# A nanobody against the ferric uptake regulation protein

The starting design is a nanobody whose three CDR loops rest on a helical face of the bacterial ferric uptake regulation protein, while its framework meets an adjoining target loop.

Target: MRTDRWFSDVEEYVKNAGHFRIHDILLLMNQGGLSISRASVYRAIDKLLKSGKIVQVSNGKERYFEYVQEKIHYHFRCKKCGKLLEFFFENIEKAIKESSRKLKIILTDQKLVLEGYCSRCSRVRK

Starting design: QVQLVESGGGLVQAGGSLRLSCAASGFTFSSGIMHWYRQAPGKEREWVAAIFIRIGRTHYADSVKGRFTISRDNAKNTVYLQMNSLKPEDTAVYYCNVLRLPGGRPLSNYWGQGTQVTVSS

Backbone model:
């Protein structure tokens, strides 16, 4: 009962937060004179994770989460500076769907993380 | 790219009313928490009120409960502070503030320039 008091607030916030850490949600919910219990935030996040409405999207130094969107988003991580970029290309989605059809498999989750160097960090490559 | 602009301050006699506005640009009010703070000369900044923009839930400091009302206009991306029964102790520069997580990181803390409220006895 009381743990659901703040659930809607937390869910609506994370829907629009992009990539977030749980600590960031705690900071936002306790700014100024607000005093939303840490336990309420963690219970809301746990409920969202267990229902599949948010997912962990990074396995680098820090754990990030995002709300599951209608469109699948893929991630790029810079190996030098750690910058995260989201991307979606329709051609990638089409290729994945074509491949799953040929293999006669059903995909229930699509997680793709590409690694490399962002434009700033790639100046030396060759 | 969040920009906040306060307006509506001025000089008013004790017992009077003022309505402050905070107009936001550079984001859509969909999941934000907007705060009002105030700072009197020589004093620390004091939290006044907050509104959860999407759901409309409001919170107030004890010193202003029953006298001040925070609200929003969905169409104008604007938050208001209706201040009634003003006292000389309410004299301060009033600021609006948002701390938000833009798509990606890091957290960004945005403040307006402030609007002066002066309550004469």
């Amino acid at each position: 009962m009381r743990t659901d008091r703040w659930f809607s607030d937390v869910e609506e916030y994370v829907k629009n937060a992009g990539h977030f850490r749980i600590h960031d949600i705690l900071l936002l919910m306790n700014q100024g004179g607000l005093s939303i219990s840490r336990a309420s935030v963690y219970r809301a996040i746990d409920k969202l994770l267990k229902s599949g409405k948010i997912v962990q999207v990074s396995n680098g130094k820090e754990r990030y989460f995002e709300y599951v969107q209608e469109k699948i988003h893929y991630h790029f991580r810079c190996k030098k500076c750690g910058k995260l970029l989201e991307f979606f290309f329709e051609n990638i989605e089409k290729a994945i769907k074509e491949s799953s059809r040929k293999l006669k498999i059903i995909l229930t989750d699509q997680k793709l993380v590409l690694e490399g160097y962002c434009s700033r960090c790639s100046r030396v490559r060759k | 790219q969040v920009q906040l602009v306060e307006s509506g301050g001025g000089l008013v006699q004790a017992g009077g009313s003022l309505r402050l506005s905070c107009a936001a640009s550079g984001f859509t009010f969909s999941s934000g928490i907007m705060h009002w703070y105030r700072q009197a000369p020589g004093k620390e900044r004091e939290w006044v009120a907050a509104i959860f923009i999407r759901i409309g839930r409001t919170h107030y400091a004890d010193s202003v409960k029953g006298r001040f009302t925070i609200s929003r206009d969905n169409a104008k991306n604007t938050v208001y502070l209706q201040m009634n029964s003003l006292k000389p102790e309410d004299t301060a520069v009033y600021y609006c503030n948002v701390l938000r997580l833009p798509g990606g990181r890091p957290l960004s803390n945005y403040w307006g320039q402030g609007t002066q409220v002066t309550v004469s006895s």

Numbering runs sequentially along each chain, without an antibody scheme. The binder's I33, H35, A50, F52 and H59 surround target L34, and its H35 and N97 hydrogen-bond to target Q31. In CDR2, R54 and R57 form salt bridges with target E12 and D9, respectively. In CDR3, L99, L101 and L107 cover target L28.

All structures and changes in binding described here are computed, not measured. Each set of mutations is made in the working design, the best binder so far.

## The acidic helix and the nonpolar patch

What happens when lysine takes over two polar positions, in R57->K/N97->K?

Prediction: The pair destabilizes the complex in silico. R57 ordinarily lies against target W6 and pairs with D9, while N97 bonds to target Q31. Lysine may reproduce neither geometry, but the variant cannot be placed reliably enough to tell.

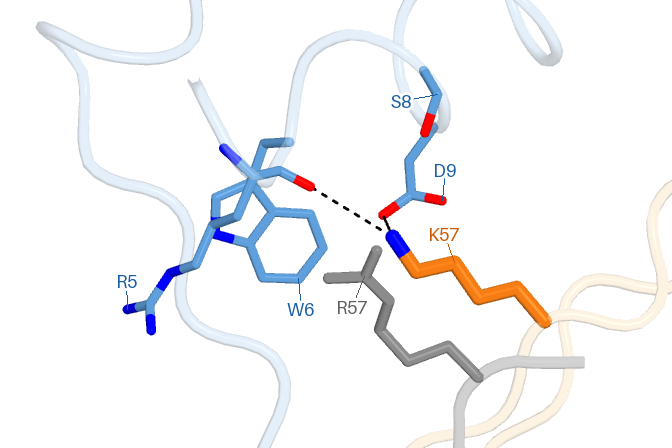
R57->K near target W6 and D9, with the old side chain gray, the new one orange and target residues blue. These views use one predicted model apiece and draw its polar contacts as dashes; the text goes by what most predictions agree on, which may be fewer bonds.

How does I33->L/L101->Y fare?

Prediction: It underperforms in silico. Beforehand, I33 touches target L34, and L101 meets target A17, F20, D24 and L28. Both side chains change shape, but the new pose is uncertain and neither can be singled out.

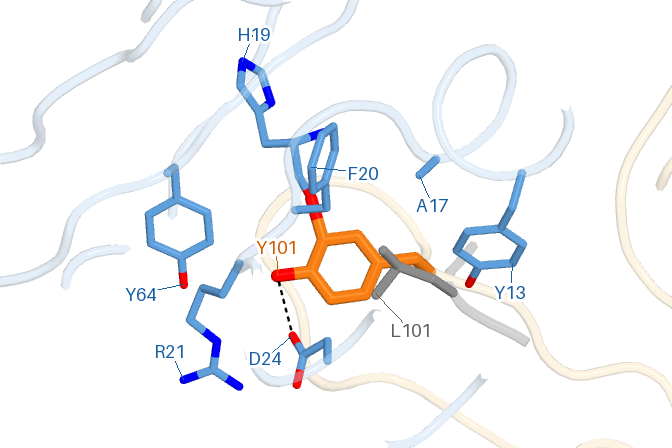
L101->Y near target A17, F20 and D24.

And the same leucine with another partner, I33->L/R105->G?

Prediction: This is expected to be harmful. L33 keeps target L34 and adds L28, while position 105 has no lasting contact either way. Elsewhere, binder S31 reaches target E12 and binder R54 nears the like-charged target K15, a possible source of repulsion.

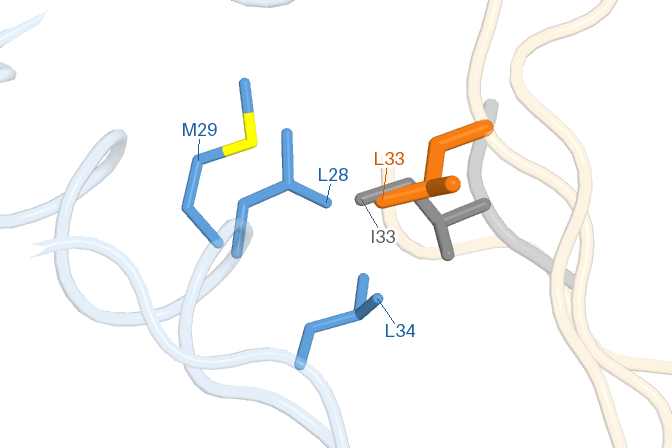
I33->L beside target L28, M29 and L34.

Does moving a side-chain branch matter, in I55->L?

Prediction: The swap is modelled as harmless, with no clear gain. Contact shifts from target D9 to S8 and E12, and binder L101 loses target A17. The trade appears roughly even, and the starting design remains the working design.

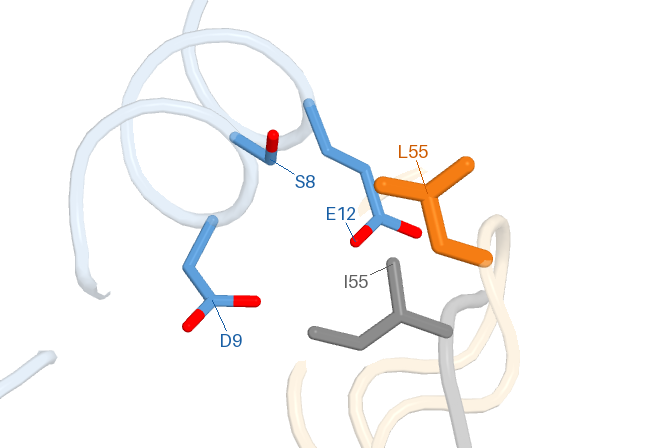
I55->L beside target S8, D9 and E12.

## The CDR3 tip and the surroundings of target L34

What does G104->M do?

Prediction: It strongly destabilizes the modelled complex. G104 only grazes target A17 and H19, and the variant has no dependable placement. The loop may need glycine's small size or backbone freedom.

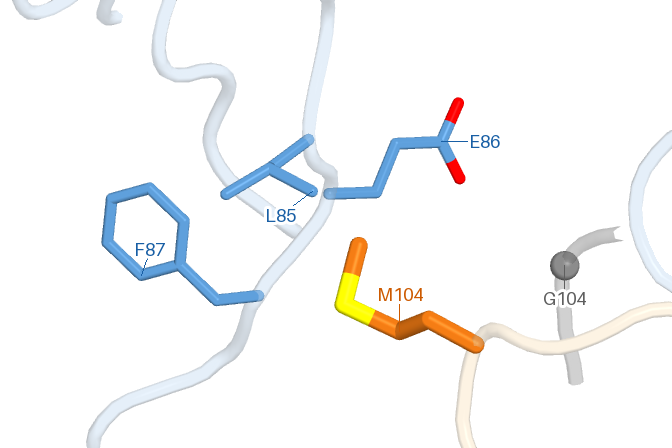
G104->M with target L85, E86 and F87.

What about two valines and an arginine, I33->V/L99->V/G104->R?

Prediction: The design underperforms in silico. V33 trades target L34 for L28, V99 retains target L28 and Q31, and R104 merely brushes the surface. Binder H35 and N97 lose their hydrogen bonds to target Q31, and R54 its salt bridge to target E12. Leaving the glutamine without those partners could be costly.

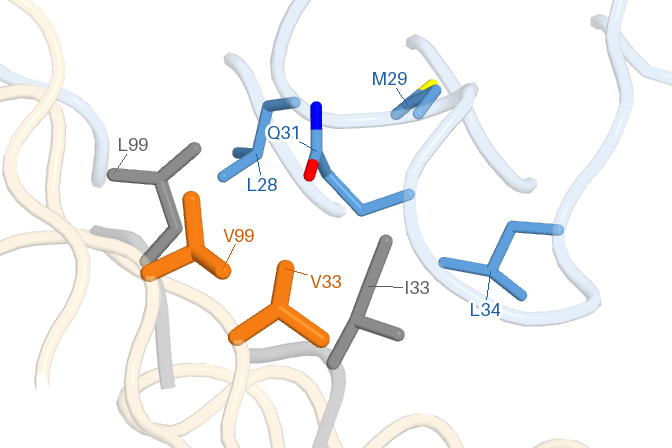
L99->V and I33->V near target L28, Q31 and L34.

How does the interface respond to larger, aromatic side chains, in F52->W/L107->F?

Prediction: They are expected to be very harmful. F52 normally nestles among target W6, D9, M29 and L34, and L107 against target D24, L27 and L28. Crowding is plausible, though no trustworthy pose confirms it.

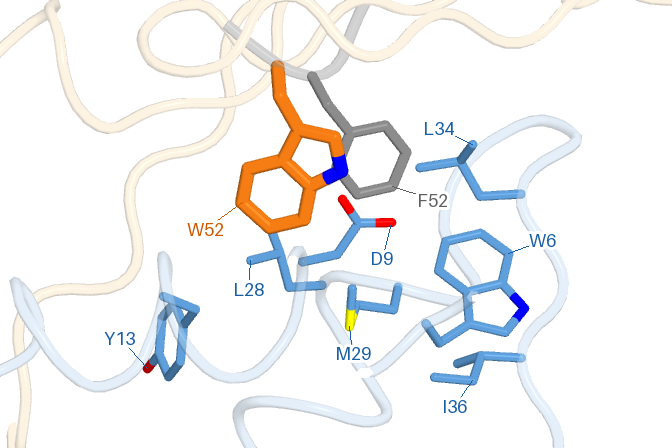
F52->W among target W6, D9, M29 and L34.

What follows from two threonines, I33->T/A50->T?

Prediction: The computed complex is greatly destabilized. Both original residues touch target L34, whose hydrocarbon side chain offers a hydroxyl no partner. That mismatch is only an inference, since the variant's position is unresolved.

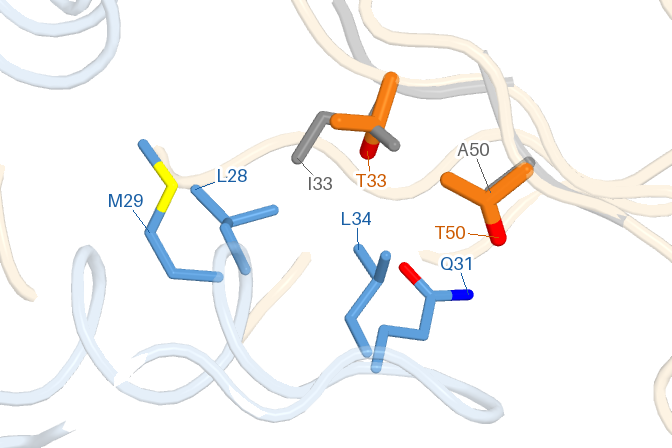
I33->T/A50->T laid onto the earlier design's pose, near target L28, Q31 and L34.

## The edges around target E12 and D24

What comes of removing a side chain, in R54->G?

Prediction: The mutation stabilizes the complex in silico. The salt bridge to target E12 gives way to a glancing contact, while binder L101 loses target A17 and binder L107 loses target D24. These losses do not explain the gain; perhaps glycine lets CDR2 turn more comfortably. G54 enters the working design.

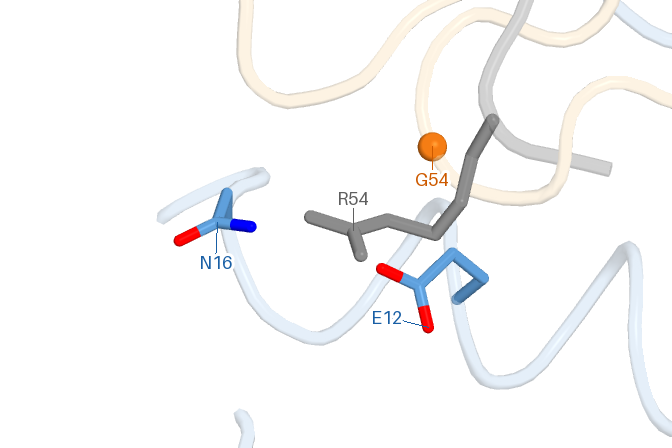
R54->G near target E12 and N16.

On that background, how does S31->R/G56->S behave?

Prediction: It underperforms badly in silico. R31 keeps serine's contact with target N16 and adds a salt bridge to E12, while position 56 still makes no persistent contact. The contacts leave the drop unexplained, and show that a new salt bridge guarantees little.

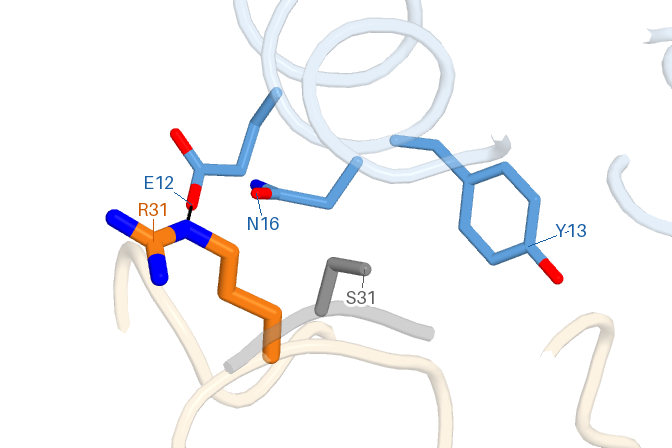
S31->R beside target E12, Y13 and N16.

What if a CDR3 arginine joins them, in S31->R/G56->S/L101->R?

Prediction: The trio is expected to be very harmful. In the working design, S31 touches target N16 and L101 touches target F20 and D24. The variant settles into no convincing pose, so its contacts are unknown.

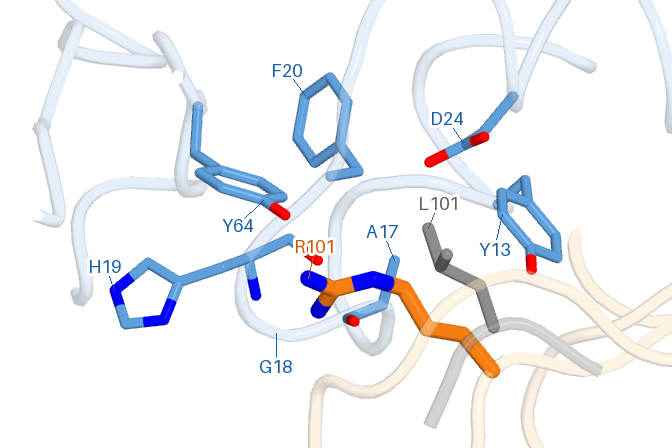
L101->R laid onto the earlier design's pose, near target A17, F20 and D24.

And the arginines on their own, S31->R/L101->R?

Prediction: Again the modelled complex is strongly destabilized. R31 gains a hydrogen bond to the backbone of target N16. R101 gives up leucine's contacts with target F20 and D24 and approaches target R21, where uncompensated positive charge may be a liability.

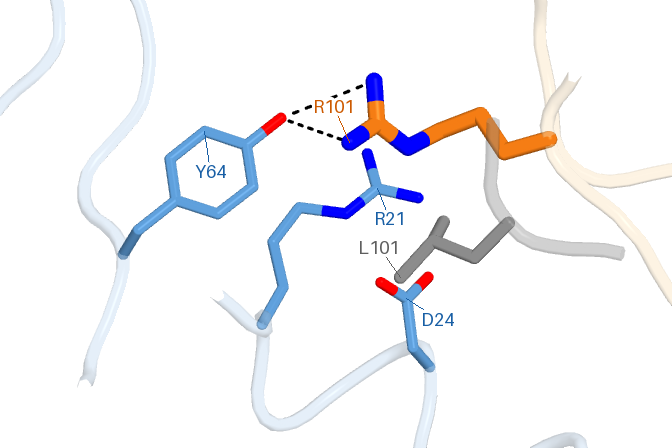
L101->R near target R21 and D24, with the old binder laid onto the new pose.

How does I53->P/G56->S/L101->R compare?

Prediction: It outperforms the working design in silico, and all three mutations carry forward. Where I53 and G56 have no sustained contacts, P53 rests on target Y13 and N16, and S56 makes side-chain and backbone hydrogen bonds with target E12. R101 still lies by target R21 but now forms a salt bridge with D24.

The neighbours shift too: binder I33 moves from target L34 to Y13, F52 adds target E12 and Y13, and I55 loses its packing against target D9 and E12. Proline may reshape CDR2 so that the serine and arginine find partners, although no design isolates it.

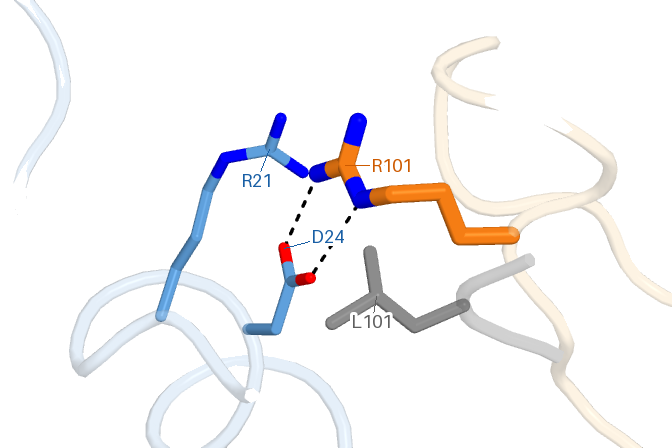
L101->R beside target R21 and D24, with the old binder laid onto the new pose.

## Around target D9, Y13 and Q31

What is the effect of R57->N/N109->I?

Prediction: A large destabilization is computed. R57 in the working design lies along target S8, D9 and E12, with a salt bridge to D9 and a backbone hydrogen bond to E12; N109 bonds to target Q31. Asparagine lacks the charge and isoleucine the polar group, which suggests a cause, though the new pose is unreliable.

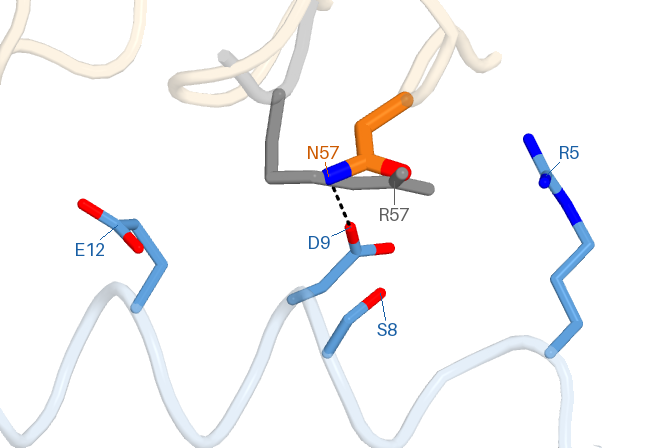
R57->N near target S8, D9 and E12.

What does I33->L/I55->G do in this setting?

Prediction: The pair is expected to be helpful, and both mutations are kept. L33 holds target Y13 and regains L34, while G55 preserves the backbone hydrogen bond to target E12 without a side chain. The earlier designs containing L33 underperform, so its value may depend on the rearranged interface, or the gain may come from G55.

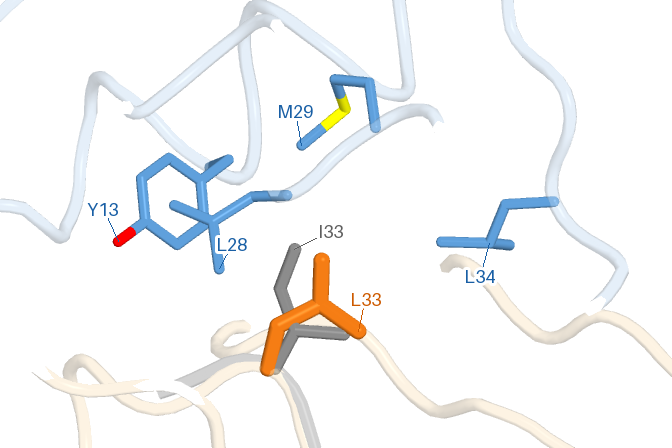
I33->L near target Y13 and L34, with the old binder laid onto the new pose.

## The whole interface

The best design overall carries I33->L/I53->P/R54->G/I55->G/G56->S/L101->R. It far outperforms the start in silico, and its interface is modelled with confidence.

Final design: QVQLVESGGGLVQAGGSLRLSCAASGFTFSSGLMHWYRQAPGKEREWVAAIFPGGSRTHYADSVKGRFTISRDNAKNTVYLQMNSLKPEDTAVYYCNVLRRPGGRPLSNYWGQGTQVTVSS

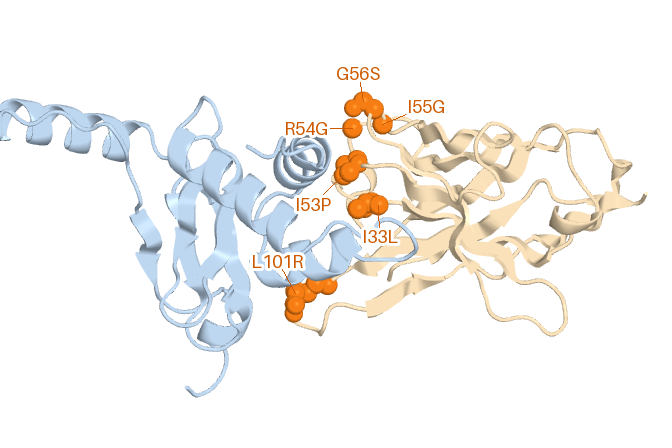
The final complex, with the target pale blue, the binder pale orange and side chains that differ from the start as orange spheres.

The predictions favor a nonpolar centre, with binder L33, A50, F52 and P53 covering the patch around target Y13 and L34. Beside it, they favor a compact turn of binder G54, G55 and S56 that hydrogen-bonds to target E12, and polar side chains at binder H35, Y37, N97 and N109 to satisfy target Q31. Binder R57 and R101 pair with target D9 and D24, though R101 appears in an improved design only alongside P53 and S56.

They disfavor methionine in place of binder G104. On the evidence of combined mutations, they also disfavor arginine at binder position 31, threonines at 33 and 50, extra bulk at 52 and 107, and changes that remove the polar partners of target D9 and Q31.